Designing a nanobody against an MqsA family antitoxin

How does a binder cover greasy side chains while satisfying the charges and backbone groups among them? That is the problem on this type II toxin-antitoxin system antitoxin from Chloroflexota, where the site mixes strands, helices and loops. A computational interface score, rather than any experiment, stands behind each effect on binding, and the structures are computed too.

The target: MTGKLGKGSRCPLCGGRLEWGTATIPFVLPDTVVLVKEVPAEVCQSCHEPYLTGQAVDHITDLLNRLRGLRAEVLIFSYAQFASTAQPIVAAESP

The starting nanobody, our first working design: DVQLQASGGGSVQAGGSLRLSCVASQNISSFILMGWYRQVPGSQRERVALILNNRINYAGSVEGRFTISRDNAKNSIYLQMNNLKPEDSAVYYCRARDSGDYWGQGTQVTVSS

The two are predicted to dock like this:
């Protein structure tokens, strides 16, 4: 998937109808839990499984990279808090 | 540090197949993110296929043609690439991320018409 299924698509897990919406998704890291609210997604109306857009995946990936080294047990973000300020920073400069 | 070693690239005709492999120097089965990006000269790296939070996400241009998988016993992730097209030509990089962010050295894929 390109980060989403096409409009009117069926959920690949249960066959339910997918609708555009948002989801709250926990990301469990070794030292912390990062909870991201209001993530754009196609959401199955039967089993509630979210299917994230490619852009949302990219923004979340950037957020997680910026959180390296933080010492917090739980962090909570709304998606909009970081998606509009995300900068492409340095995947190309990784060792 | 985690070392990632990508392999399996090469030259193939359009319509052909390749299977990329990425072997990690340690267990990455619990990592939040693992998968494949690609880059053509003059462009930014782009997502091809990722497992993020145990969910698979494909770029639209490869949906239905590429399949990501992993073998946790071998600390490996794979990209099966079928029905290859010239626009799939790129250097393919594997990535794995948990506390750190680790990249492989890349493997060249060249698809000729």
């Amino acid at each position: 998937m390109t980060g989403k299924l096409g409009k009117g698509s069926r959920c690949p897990l249960c066959g339910g109808r997918l609708e555009w919406g948002t989801a709250t998704i926990p990301f469990v890291l070794p030292d912390t839990v990062v909870l991201v609210k209001e993530v754009p997604a196609e959401v199955c109306q039967s089993c509630h499984e979210p299917y994230l857009t490619g852009q949302a995946v990219d923004h979340i990936t950037d957020l997680l990279n910026r959180l390296r080294g933080l010492r917090a047990e739980v962090l909570i973000f709304s998606y909009a808090q970081f998606a509009s300020t995300a900068q492409p920073i340095v995947a190309a400069e990784s060792p | 540090d985690v070392q990632l070693q990508a392999s399996g690239g090469g030259s193939v005709q359009a319509g052909g197949s390749l299977r990329l492999s990425c072997v990690a120097s340690q267990n990455i089965s619990s990592f939040i993110l693992m998968g494949w990006y690609r880059q053509v000269p003059g462009s930014q790296r782009e997502r091809v296929a990722l497992i993020l939070n145990n969910r698979i996400n494909y770029a639209g241009s490869v949906e239905g043609r590429f399949t990501i998988s992993r073998d946790n016993a071998k600390n490996s992730i794979y990209l099966q690439m079928n029905n290859l097209k010239p626009e799939d030509s790129a250097v393919y990089y594997c990535r794995a991320r948990d506390s750190g962010d680790y990249w492989g050295q890349g493997t060249q894929v060249t698809v000729s018409s």

Both chains are numbered sequentially, with no antibody scheme. The target offers hydrophobic F27 and L29 on a strand, V57 and L64 in helical structure, and charges at E49, D58 and R68.

1. What does Y58F do in the binder's CDR2? Predicted affinity is lower. Neither ring makes steady contact with the target, though binder R97 stops resting against target R68. The missing hydroxyl may matter indirectly, but the contacts do not show how.

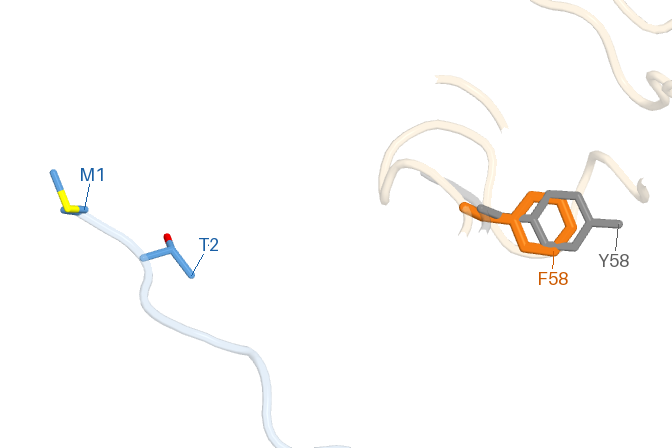
Y58F with target M1 and T2; in the close-ups the old side chain is gray, the new one orange and the target's residues blue. The close-ups each come from a single predicted structure, whose polar contacts are dashed; the text counts only contacts that most of the models share.

2. What about R55Q, also in CDR2? Predicted binding is improved, and this becomes the working design. Arginine forms a salt bridge with target E49. Glutamine hydrogen-bonds to E49 instead, and also bonds to the backbone of target P50 and lies against Y51. The shorter, neutral amide seems to make up for the lost charge by engaging more of this strand.

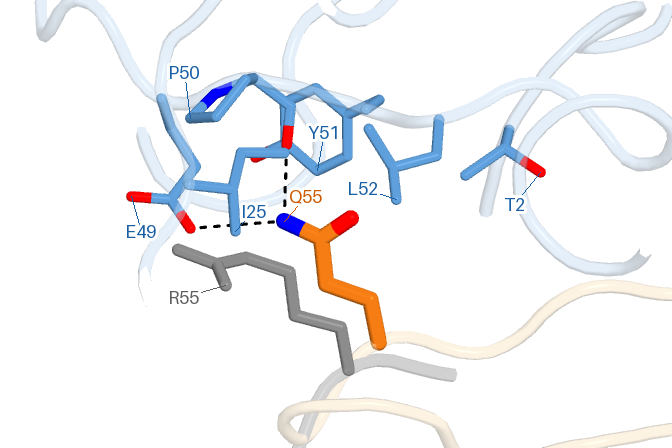
R55Q with target E49, P50 and Y51.

3. How does I32V+M34V+R97F fare across CDR1 and CDR3? It outperforms in silico and is carried forward. Binder V32 keeps isoleucine's contacts with target F27 and L29, while position 34 has no steady contact either way. F97 gives up arginine's hydrogen bond to the target L64 backbone but lies along L64, N65 and R68. Removing a positive charge beside target R68 plausibly helps, although this round isolates no single substitution.

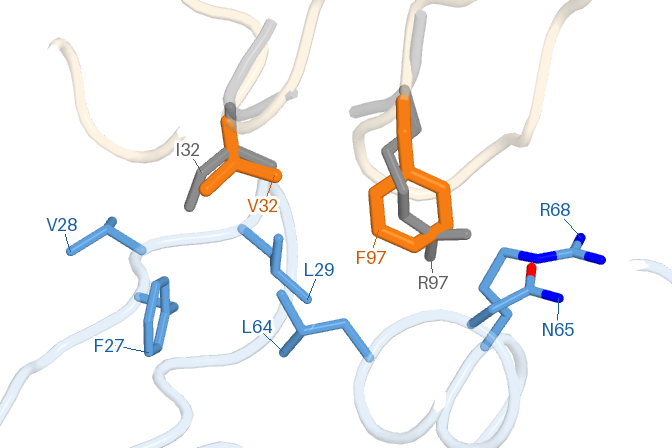
R97F and I32V with target F27, L29, L64, N65 and R68.

4. What follows from R95S+S99A+G100R in CDR3? Predicted affinity is far lower, and the model cannot place the binder with confidence. Beforehand, binder S99 rests on target P30, R95 grazes T61 and N65, and G100 grazes R68. An arginine near target R68 could be repelled, or the loop may need glycine's flexibility, but the causes cannot be separated.

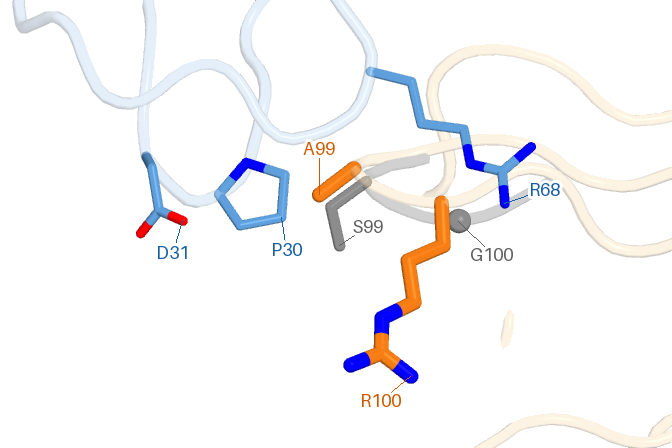
S99A and G100R with target P30, D31 and R68.

5. How does CDR2 take N53Y? The substitution is expected to reduce affinity. Asparagine hydrogen-bonds to the backbone of target P26 and touches F27. Tyrosine spreads over I25, P26 and F27 but loses that bond, and the extra surface apparently does not repay the loss.

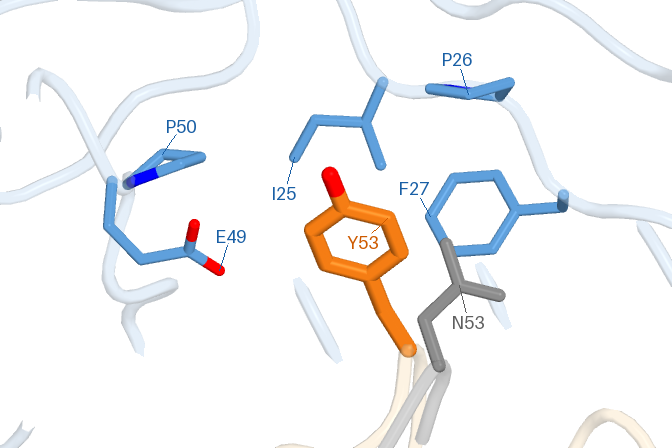
N53Y with target I25, P26 and F27.

6. And N53M at the same position? Predicted binding is sharply reduced. Methionine keeps only the contact with target F27. Both replacements forfeit the bond to the target P26 backbone, which suggests that it matters, and tyrosine's broader coverage may explain its milder penalty.

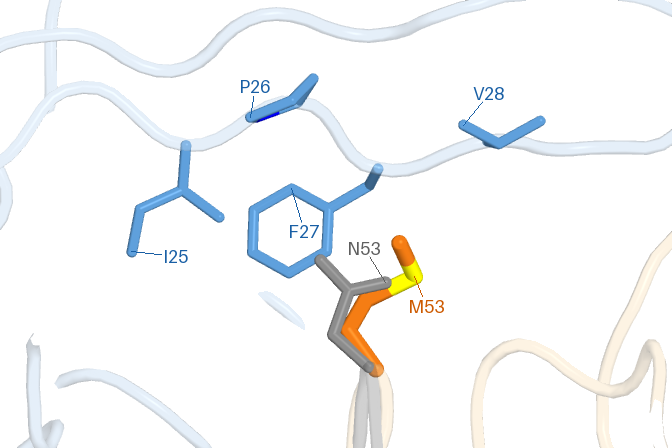
N53M with target P26, F27 and V28.

7. What happens with N57R, further along CDR2? It underperforms badly in silico. Both side chains allow a hydrogen bond to the backbone of target L52, but arginine leaves target V57 for Y51, and binder D101 loses touch with target R68. The long, charged side chain may fit poorly enough to shift the binder.

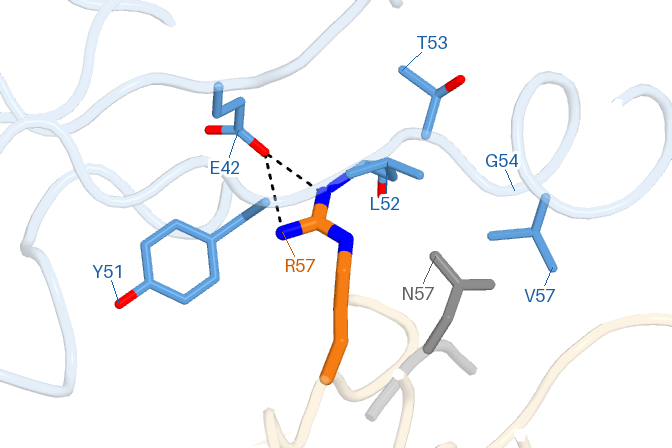
N57R with target Y51, L52 and V57.

8. Where does V32Y+L52I+Q55L, in CDR1 and CDR2, lead? It is expected to hurt greatly, and no reliable binding arrangement emerges. In the working design, binder V32 meets target F27 and L29, binder L52 meets F27 and V57, and Q55 bonds to the target P50 backbone. Added bulk, altered branching or the lost amide could each contribute.

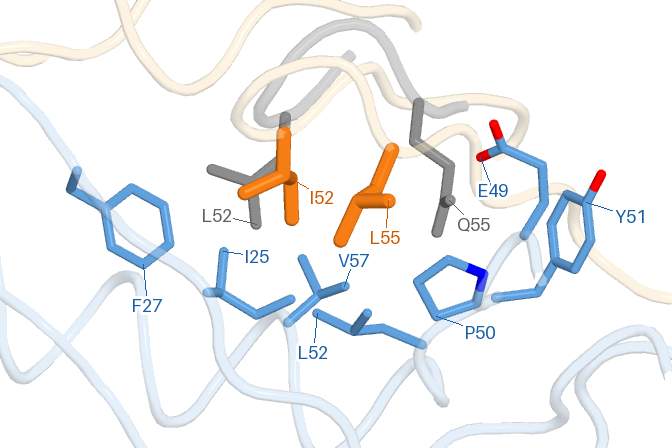
Q55L and L52I with target F27, E49, P50, Y51 and V57.

9. What does F97Y do in CDR3? Predicted affinity is higher, so it joins the working design. Tyrosine keeps contact with target L64 and R68, trades N65 for L29, and hydrogen-bonds to the L64 backbone. Binder S99 leaves target P30 for a backbone-to-backbone bond with G69, and binder D101 bonds to target N65. A ring with a polar tip seems to suit this mixed surface and reseat the loop.

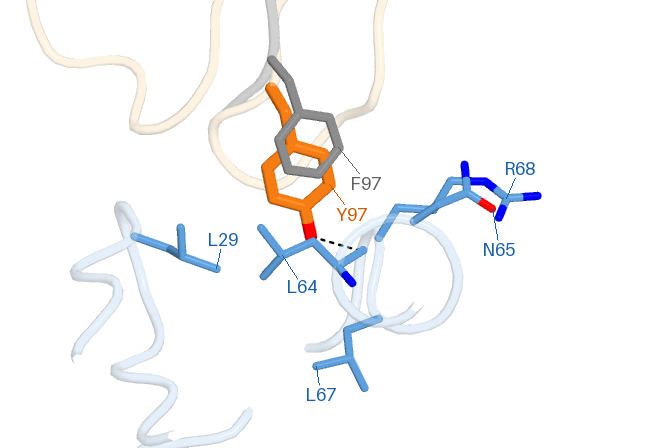
F97Y with target L29, L64, N65 and R68.

10. What of S99G in that loop? Predicted binding is reduced. The bond to target G69 survives, since it needs only backbone, but binder D101 loses its bond to target N65. Glycine's extra freedom may loosen the loop.

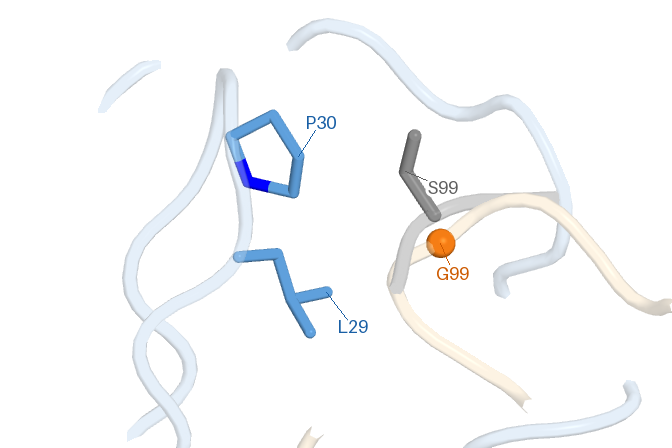
S99G with target L29 and P30.

11. How does L33F+Y97L+D98V, in CDR1 and CDR3, compare? It is expected to reduce affinity substantially. Binder position 33 still touches target T61, but L97 keeps only the L64 contact, without the backbone bond. V98 merely brushes target L29 and P30, where aspartate sat against P30. The loop's bonds to target G69 and N65 vanish, though binder D101 now touches N65. Losing tyrosine is a plausible cause, but it is not tested alone.

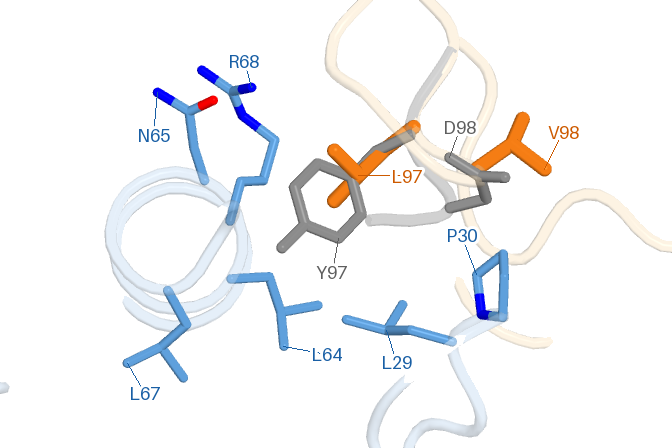
Y97L and D98V with target L29, P30, L64 and R68.

12. And L52I+R95N+S99L, spanning CDR2 and CDR3? It underperforms in silico. Binder I52 holds target F27 but loses V57, and N95 loses arginine's faint contacts. L99 exchanges the target G69 bond for contact with L29 and L67. Binder D101 swaps its N65 bond for a salt bridge with target R68, which binder Y97 no longer touches. Together, the new contacts appear not to cover the losses.

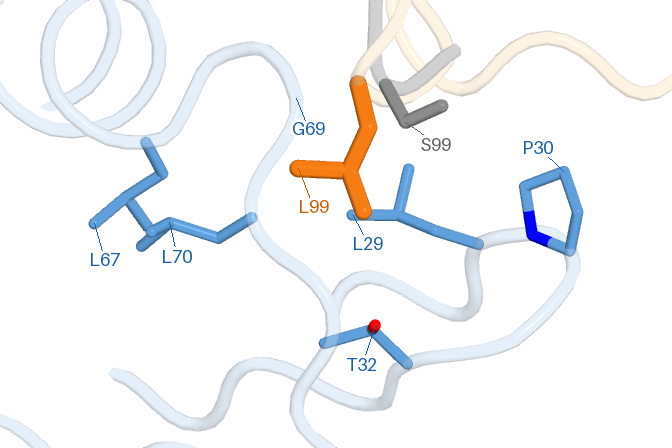
S99L with target L29, L67 and G69.

13. What does D98E change in CDR3? Predicted binding is essentially unchanged, and the working design keeps D98. Either acid rests against target P30, so the extra methylene seems neither useful nor obstructive.

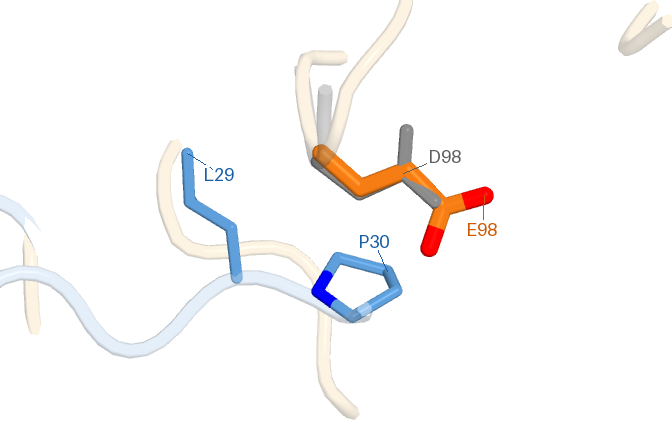
D98E with target L29 and P30.

14. What if Q55R restores the original CDR2 residue? Predicted affinity is about the same, and Q55 stays. The salt bridge with target E49 replaces glutamine's contacts with E49, P50 and Y51, while binder L52 loses target V57. Glutamine's advantage in round 2 may depend on the rest of the design; the contacts do not explain the difference.

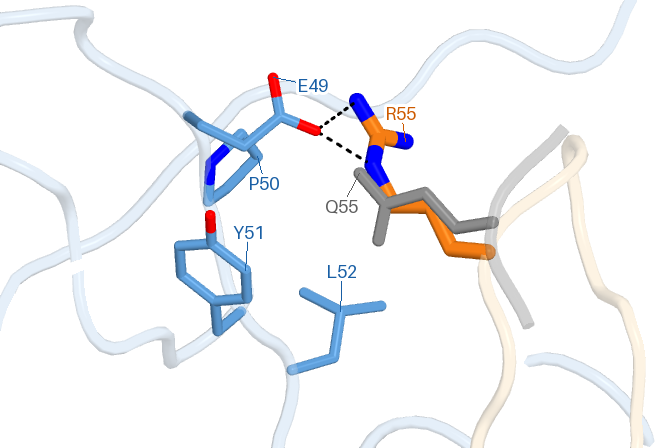
Q55R with target E49, P50 and Y51.

15. What does L52R do in the binder's CDR2? It is expected to hurt severely, and the model finds no trustworthy placement. Leucine lies against target F27 and V57. Arginine would push a long, charged side chain into that hydrophobic patch, probably at a high cost in lost hydration.

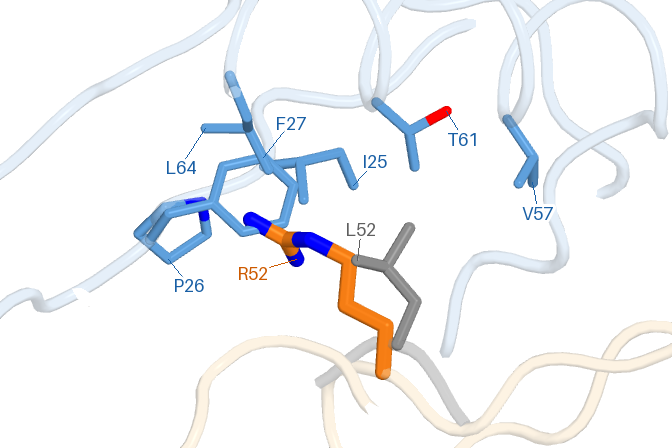
L52R, laid onto the earlier design's pose, with target F27, V57, T61 and L64.

16. How does Y58P fare in CDR2? Predicted affinity is much lower. Neither residue steadily touches the target, yet CDR3 changes. Binder Y97 loses target L29, S99 leaves target G69 for P30, and D101 loses its bond to target N65. Proline may distort the supporting backbone, and with round 1 this suggests an indirect structural role for binder Y58.

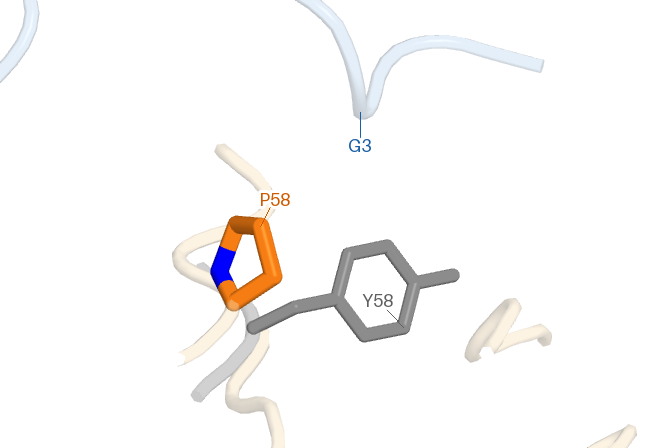
Y58P with target G3.

The best design is the one from round 9, carrying I32V+M34V+R55Q+R97Y. Its predicted binding is far better than that of the start, and its interface is modelled with confidence.

Its sequence: DVQLQASGGGSVQAGGSLRLSCVASQNISSFVLVGWYRQVPGSQRERVALILNNQINYAGSVEGRFTISRDNAKNSIYLQMNNLKPEDSAVYYCRAYDSGDYWGQGTQVTVSS

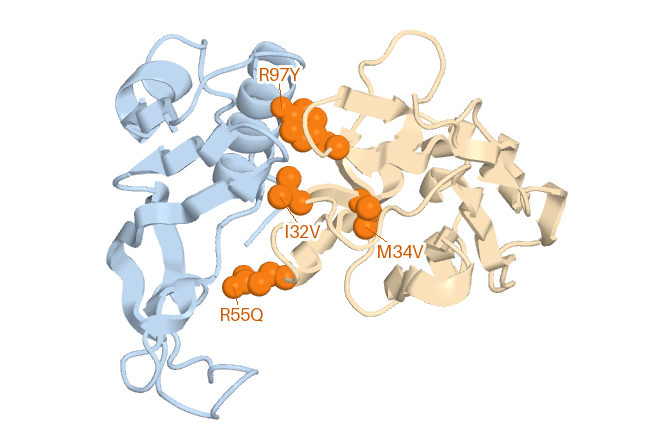
The final complex, with the target pale blue, the binder pale orange and side chains that differ from the start as orange spheres.

So what does this target want? The predictions favor compact hydrophobic side chains at binder positions 32 and 52, covering target F27, L29 and V57, with binder L33 against target T61. Beside that patch they favor small amides: binder N53 bonding to the target P26 backbone, and binder N57 against target V57. Binder position 55 can meet target E49 with glutamine or, in the final setting, arginine. The untested framework residue R47 pairs with target D58.

In CDR3, the predictions favor tyrosine at 97, which combines ring contact with a bond to the target L64 backbone. Binder S99 and D101 support it through target G69, N65 and R68, and either acid serves at binder position 98.

The predictions argue against a charge at binder position 52, arginine at 57, glycine at 99, and trading the backbone bond at 53 for hydrophobic surface. They also favor keeping binder Y58, even though it makes no steady contact with the target.